# Mutating a nanobody against a Geomonas DUF4160 protein

A methionine at the very start of the target chain marked one edge of this binding site, beside a surface of aliphatic and aromatic side chains. The target was a DUF4160 domain-containing protein from Geomonas, possibly a single domain of it, and the binder was a nanobody. All structures and outcomes here were computed, and none was checked by experiment.

Target sequence: MPIISMFFGVIVYMFSHEEKGPSPPHVHAAYGDDYAIFSIQDGVLLEGKLPENKQILVQAWIEIHKEDLQADWCLAVSGQTPLPIKPLD

Starting nanobody: QVQLVESGGGSVQAGGSLRLSCAASGQTSSIAFMGWFRQAPGKEREGVAALETDSGNTYYADSVKGRFTVSLDNAKNTVYLQMNSLKPEDTALYYCAAYVPVGRTPYGYEIKAYWGQGTQVTVSA

Modelled complex:
Amino acid sequence: MPIISMFFGVIVYMFSHEEKGPSPPHVHAAYGDDYAIFSIQDGVLLEGKLPENKQILVQAWIEIHKEDLQADWCLAVSGQTPLPIKPLD
Amino acid sequence: QVQLVESGGGSVQAGGSLRLSCAASGQTSSIAFMGWFRQAPGKEREGVAALETDSGNTYYADSVKGRFTVSLDNAKNTVYLQMNSLKPEDTALYYCAAYVPVGRTPYGYEIKAYWGQGTQVTVSA
Repeated sequence: MPIISMFFGVIVYMFSHEEKGPSPPHVHAAYGDDYAIFSIQDGVLLEGKLPENKQILVQAWIEIHKEDLQADWCLAVSGQTPLPIKPLD
Repeated sequence: QVQLVESGGGSVQAGGSLRLSCAASGQTSSIAFMGWFRQAPGKEREGVAALETDSGNTYYADSVKGRFTVSLDNAKNTVYLQMNSLKPEDTALYYCAAYVPVGRTPYGYEIKAYWGQGTQVTVSA
């Protein structure tokens, strides 16, 4: 599970070599004991939960880097390793 | 079920070095990635460094890039954080974490974090 970014205690990651699973482009986030899954296209929380302030930060980061995240998703679907993306600072 | 024990913290003058260790035990083959986090008084916990256990790929916060190195000894199930060129702003309680996928979901995996107790690093001017 490649890590693609880290900021404000949040680890953002994506699967490489995507297995048979959900169709929508998405990204994973971990914070403390919490995990969440977000849609790349609109930033909607698909599963899990983060503290509200961390969720807002991840959703903002997704919007800023949407094109890079879409490219990383294409790499993952084709069985390649997604690339790191600049953290939110 | 994973247990983590950190060690190697202490006091050092600016410019010095320390090496932190995090020994993992239990179901360590299930760990997807491990990381080092720190929390200074009055500040939120921040990520310092992370390592993917399969690939060995490493990731660093900008504030420590070039000064800190994370590594894994698979034979000992121990992750290290080599901290060089330490600054007073590196003073914090340092935590090791291990992230384990624990169940498949419609969109991916549920992930669980396991934490060590933390080890104090103090850097004096």

Residues are numbered sequentially along each chain, without an antibody numbering scheme. In the starting model, the nanobody's Phe33 in CDR1 lay against the target's Met1, Ile3, Ile11 and Tyr13. CDR2 ran beside target Pro2 and Ile3, while CDR3 reached across to target Phe15, Tyr35, Ile37 and Leu46. Each step mutated the nanobody and was compared with the current lead, initially the starting design.

## 1. Glu52→Asp and Gly103→Ser

Glu52→Asp in CDR2 and Gly103→Ser in CDR3 left predicted binding essentially unchanged. Glu52 had rested on the target's Pro2 and hydrogen-bonded to the backbone of its Ile3. The shorter aspartate kept that bond and leaned on Ile3 instead, apparently an even trade. Neither residue at 103 held a steady contact, and the starting design remained the current lead.

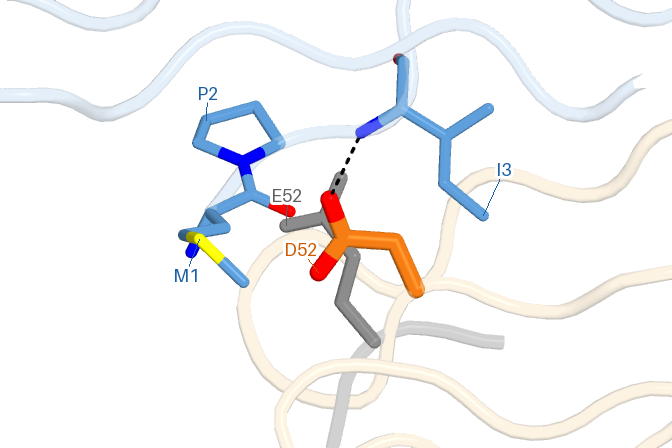
Glu52→Asp beside target Met1, Pro2 and Ile3, with the old side chain gray, the new one orange and the target's residues blue. In every panel, a dashed line is a polar contact in that particular model; the description keeps to bonds found in a majority of the models.

## 2. Glu52→Asp and Pro106→Arg

Computed binding went up when Glu52→Asp was paired with Pro106→Arg in CDR3. The contacts did not explain why. Asp52 now only grazed the target's first residues, and Arg106, like the proline, merely brushed target Glu47. An arginine near that acid could offer electrostatic attraction, but no salt bridge appeared and the mutation was not tested alone. Both mutations were carried forward.

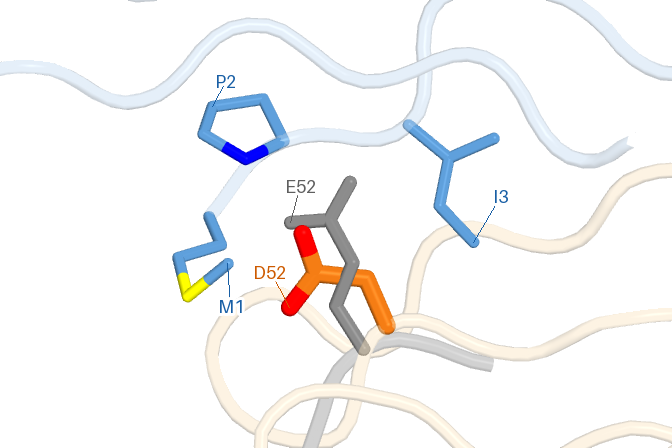
Glu52→Asp near the target's Met1, Pro2 and Ile3.

## 3. Tyr59→Leu and Gly103→Ser

Tyr59→Leu in CDR2, together with Gly103→Ser, improved predicted binding. The tyrosine had hydrogen-bonded to the backbone of target Ile3 and touched Ile3 and Pro84. Leucine gave up the bond but lay along target Ile3, Ile4 and Ser5, while Ser103 again had no lasting partner. A branched nonpolar side chain may have suited this largely hydrophobic stretch, although the credit belonged to the pair. Both joined the current lead.

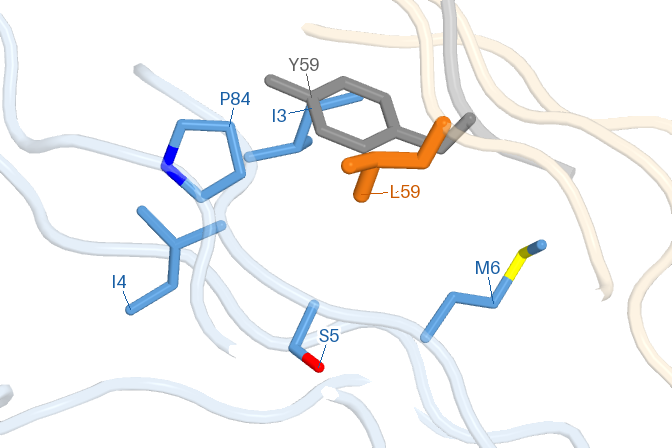
Tyr59→Leu with target Ile3, Ile4, Ser5, Met6 and Pro84.

## 4. Ile111→Arg

With Ile111→Arg in CDR3, computed binding fell sharply. Isoleucine had nestled among the target's Met1, Tyr13 and Tyr35, and arginine lost the contact with Tyr35. Elsewhere, the nanobody's Thr105 lost its hydrogen bond to target Glu47. A long, charged side chain probably fitted poorly where a compact nonpolar one had sat, and the mutation was dropped.

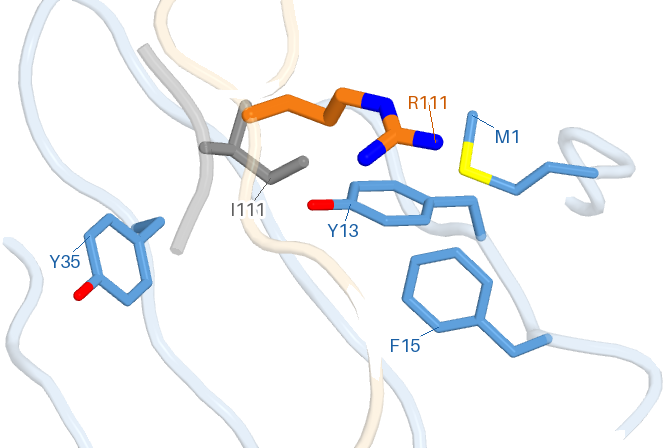
Ile111→Arg among target Met1, Tyr13, Phe15 and Tyr35.

## 5. Asp52→Gly and Tyr107→Arg

Predicted binding was reduced by Asp52→Gly combined with Tyr107→Arg in CDR3. Tyr107 had covered target Ser23, Pro24, Ile37 and Leu46. Arginine retained Ile37, Leu46 and a backbone hydrogen bond to target His26, but lost Ser23, Pro24 and a backbone bond to target His17. Glycine, lacking a side chain, scarcely reached target Ile3. Either loss could have mattered, and neither mutation was kept.

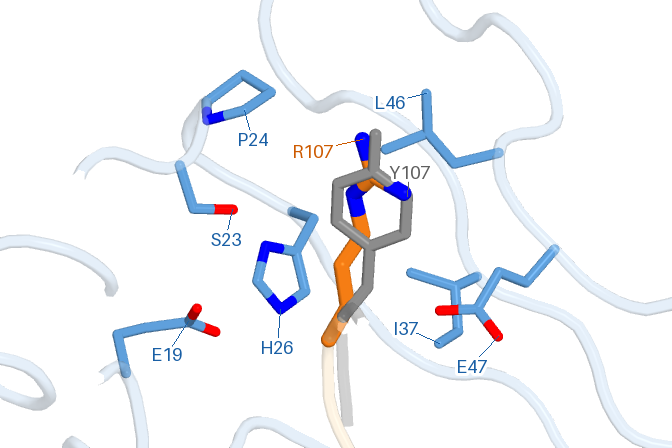
Tyr107→Arg with target Ser23, Pro24, His26, Ile37 and Leu46.

## 6. Ile111→Trp

Ile111→Trp sent computed binding far down. Tryptophan kept the isoleucine's contacts with target Met1, Tyr13 and Tyr35, reached target Phe15 and added a hydrogen bond to Tyr13, so the contacts alone gave no warning. Taken with the arginine result, this suggested a space too tight for large side chains, whether charged or aromatic. Ile111 stayed.

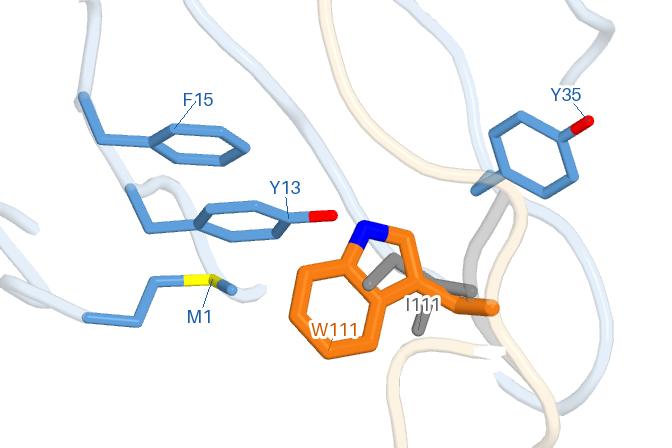
Ile111→Trp among target Met1, Tyr13, Phe15 and Tyr35.

## 7. Phe33→Leu and Glu110→Arg

Computed binding went down with Phe33→Leu in CDR1 and Glu110→Arg in CDR3. In the current lead, Phe33 spanned target Ile3, Ile11 and Tyr13, whereas leucine touched Met1, Ile3 and Ile11 and no longer met the tyrosine. Arg110 lay against target Tyr35 just as the glutamate had. The missing ring was a plausible cause, but the charge reversal could not be excluded. The pair was discarded.

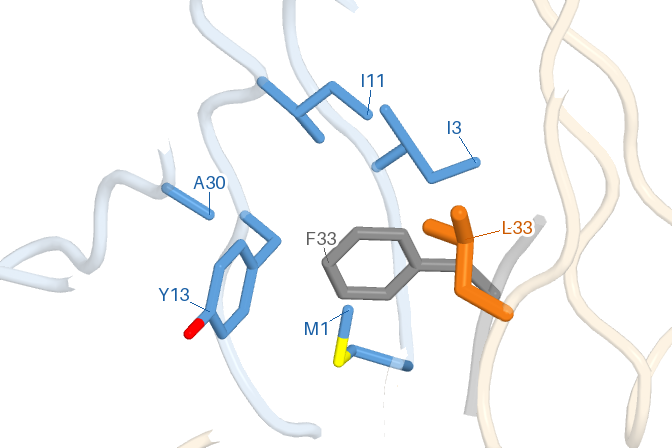
Phe33→Leu facing target Met1, Ile3, Ile11 and Tyr13.

## 8. Tyr107→Phe and Tyr109→Phe

Two CDR3 mutations, Tyr107→Phe and Tyr109→Phe, made no real difference to predicted binding. Phe107 still sat on target Pro24, Ile37 and Leu46, though it lost Ser23 and the backbone bond to His17. Phe109 kept the tyrosine's contact with target Phe15 and also reached Met1. The rings seemed to matter more than their hydroxyl groups, and the current lead kept both tyrosines.

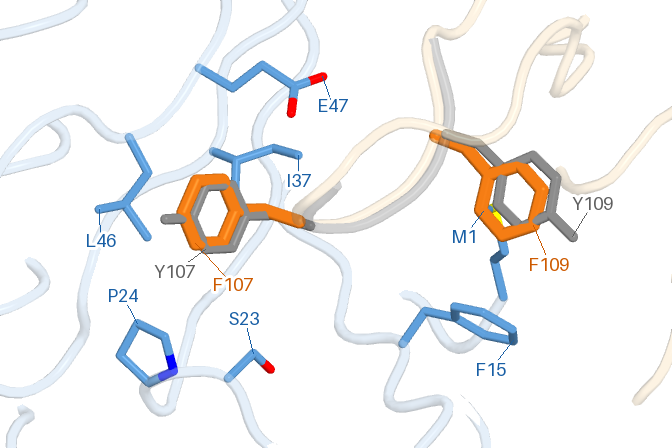
Tyr107→Phe and Tyr109→Phe with target Met1, Phe15, Pro24, Ile37 and Leu46.

## 9. Tyr109→Ile

Tyr109→Ile on its own reduced predicted binding. Isoleucine still touched target Phe15 and even gained a backbone hydrogen bond to target His28, so no lost contact at this position accounted for the drop. Since phenylalanine had been tolerated in step 8, a flat ring probably met Phe15 better than a branched aliphatic group did. The mutation was set aside.

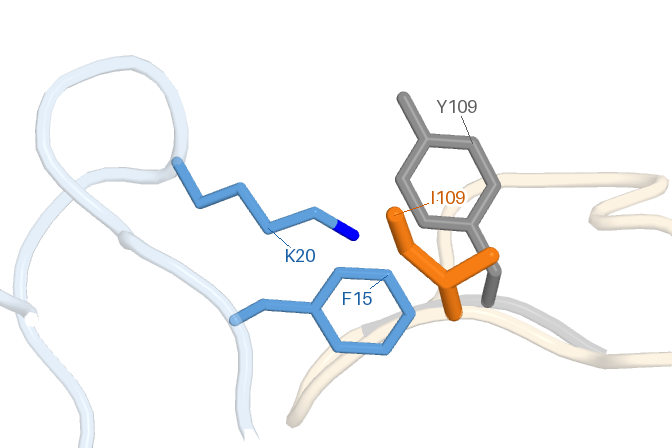
Tyr109→Ile near target Phe15 and Lys20.

## 10. Thr58→Pro

Predicted binding improved with Thr58→Pro in CDR2. Neither threonine nor proline made steady contact with the target, but the neighbors shifted. The nanobody's Asp52 and Asp54 both came to rest on target Pro2, and Asp54 gained a hydrogen bond to the backbone of target Met1, which Ile111 stopped touching. Proline restricts the backbone and may have held CDR2 in a shape that suited the target's N terminus. This design became the current lead.

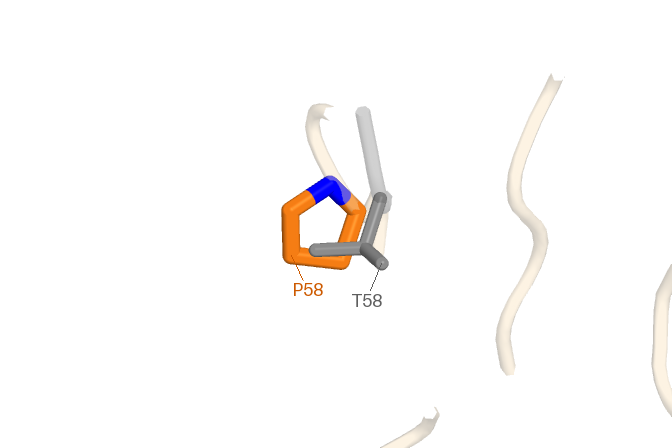
Thr58→Pro, with no target residue close enough to be drawn.

## 11. Phe33→Leu and Tyr109→Glu

Combining Phe33→Leu with Tyr109→Glu lowered computed binding. This time leucine kept target Tyr13 but traded Ile11 for Met1, again failing to span the patch the ring had covered. Glu109 touched target Phe15 but lost Met1, which Tyr109 reached in the current lead. An acid was probably a poor partner for these nonpolar residues, although the two effects could not be separated. Neither mutation was carried forward.

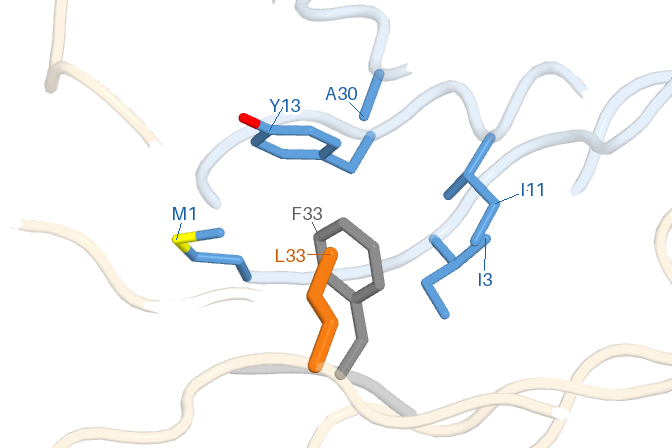
Phe33→Leu beside target Met1, Ile3, Ile11 and Tyr13.

## 12. Ala113→Val

After Ala113→Val in CDR3, predicted binding stayed about level. Alanine had only skimmed the target's Gly32 and Asp33, and the larger valine made firmer contact with Asp33. A nonpolar group has little to offer a carboxylate, which may be why nothing was gained. The nanobody's Asp52 also lost its hold on target Pro2 and Ile3, with no evident net cost. Ala113 was retained.

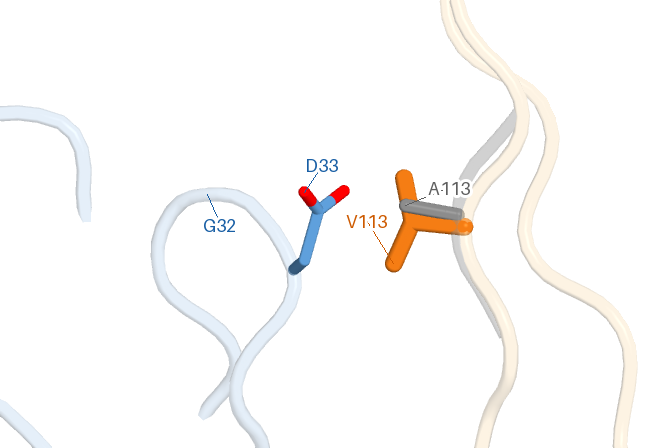
Ala113→Val next to target Gly32 and Asp33.

## 13. Phe33→Val and Tyr109→Phe

Computed binding dropped with Phe33→Val and Tyr109→Phe. The small valine touched target Met1 and Ile3 but reached neither Ile11 nor Tyr13. Phe109 stayed on target Phe15 and lost Met1. Because Phe109 had been tolerated in step 8, albeit in a different background, the smaller side chain at 33 was the likelier cause. The current lead stood.

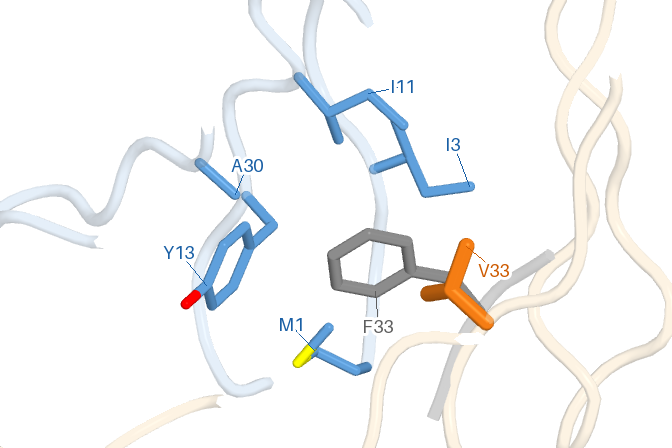
Phe33→Val opposite target Met1, Ile3, Ile11 and Tyr13.

## 14. Tyr107→Phe

Tested alone, Tyr107→Phe left predicted binding much as it was. The ring remained on target Pro24, Ile37 and Leu46, and the backbone bond to target His26 survived. Contact with target Ser23 disappeared, and another backbone bond switched from target Glu47 to His17. As in step 8, the hydroxyl appeared dispensable, but removing it brought no advantage and Tyr107 stayed.

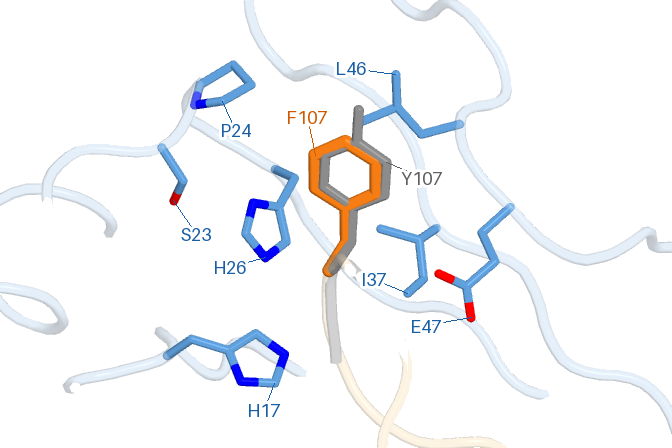
Tyr107→Phe with target His17, Ser23, Pro24, His26, Ile37, Leu46 and Glu47.

## 15. Pro101→Gln and Tyr109→Ser

Pro101→Gln and Tyr109→Ser, both in CDR3, reduced predicted binding. Proline had pressed against target Met1, which glutamine hardly touched. Serine was too short to replace the tyrosine against target Met1 and Phe15. Both mutations exchanged a ring for a polar group and thinned the cover over the methionine, so either could have contributed. Both were rejected.

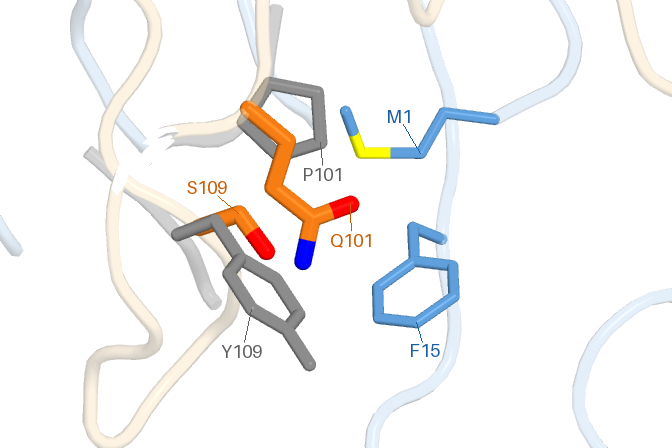
Pro101→Gln and Tyr109→Ser near target Met1 and Phe15.

## 16. Leu51→Ile and Tyr99→Arg

With Leu51→Ile in CDR2 and Tyr99→Arg in CDR3, computed binding went down. Both residues at 51 lay at the fringe of target Ile3. Arg99 preserved the tyrosine's contact with target Ala30 and its hydrogen bond to the backbone of target Gly32. The nanobody's Asp52 slipped off target Pro2 and Ile3, but that had also happened without penalty in step 12. A charge beside nonpolar Ala30 may have been unwelcome, though the contacts left the cause open. The pair was not adopted.

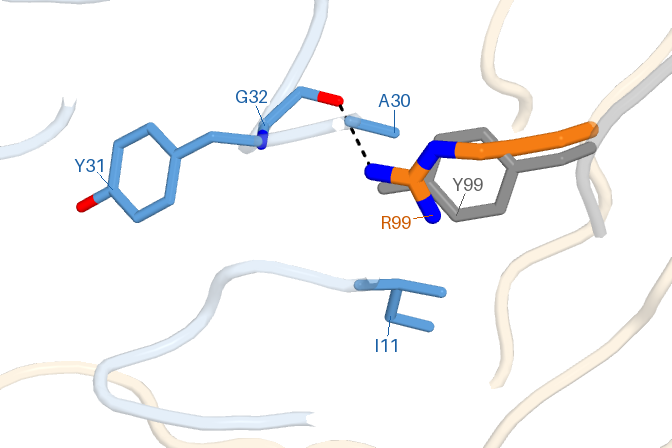
Tyr99→Arg with target Ile11, Ala30, Tyr31 and Gly32.

## What the predictions favor

The best design came from step 10 and carried Glu52→Asp, Thr58→Pro, Tyr59→Leu, Gly103→Ser and Pro106→Arg. Its predicted binding was far better than that of the starting nanobody, and its interface was modelled with confidence.

Final nanobody: QVQLVESGGGSVQAGGSLRLSCAASGQTSSIAFMGWFRQAPGKEREGVAALDTDSGNPLYADSVKGRFTVSLDNAKNTVYLQMNSLKPEDTALYYCAAYVPVSRTRYGYEIKAYWGQGTQVTVSA

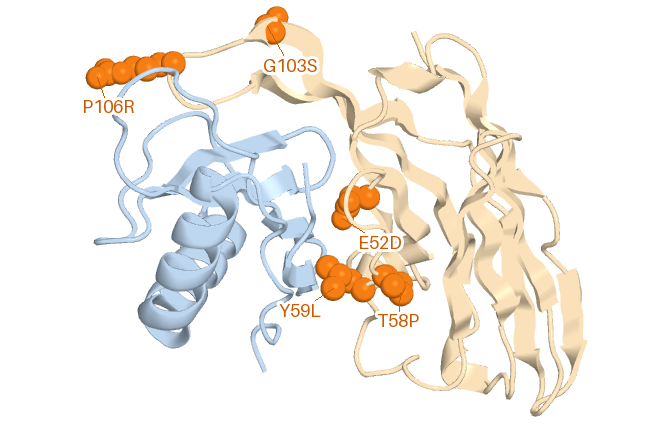
The final complex, with the target pale blue, the nanobody pale orange and the side chains that differ from the start as orange spheres.

The predictions favored a CDR2 fitted closely to the target's N terminus. In that loop, Asp52 and Asp54 bonded to the target backbone, Leu59 lay along target Ile3 to Ser5, and Pro58 probably helped by shaping the chain. Ser103 and Arg106 in CDR3 arrived only in pairs, so their own value remained uncertain. The framework supplied support that was never varied, with Glu44 forming a salt bridge to target Lys54 and Trp115 a hydrogen bond to target Asp33.

Elsewhere, the predictions favored a compact isoleucine at nanobody position 111 against target Tyr35 and an aromatic ring at 109 against target Phe15. With evidence partly or wholly from paired mutations, they also favored phenylalanine at 33 over target Ile3, Ile11 and Tyr13, and either tyrosine or phenylalanine at 107 over target Pro24, Ile37 and Leu46. They argued most strongly against a large side chain at 111, and more tentatively against replacing those rings, or the nanobody's Tyr99 and Pro101, with smaller, polar or charged residues.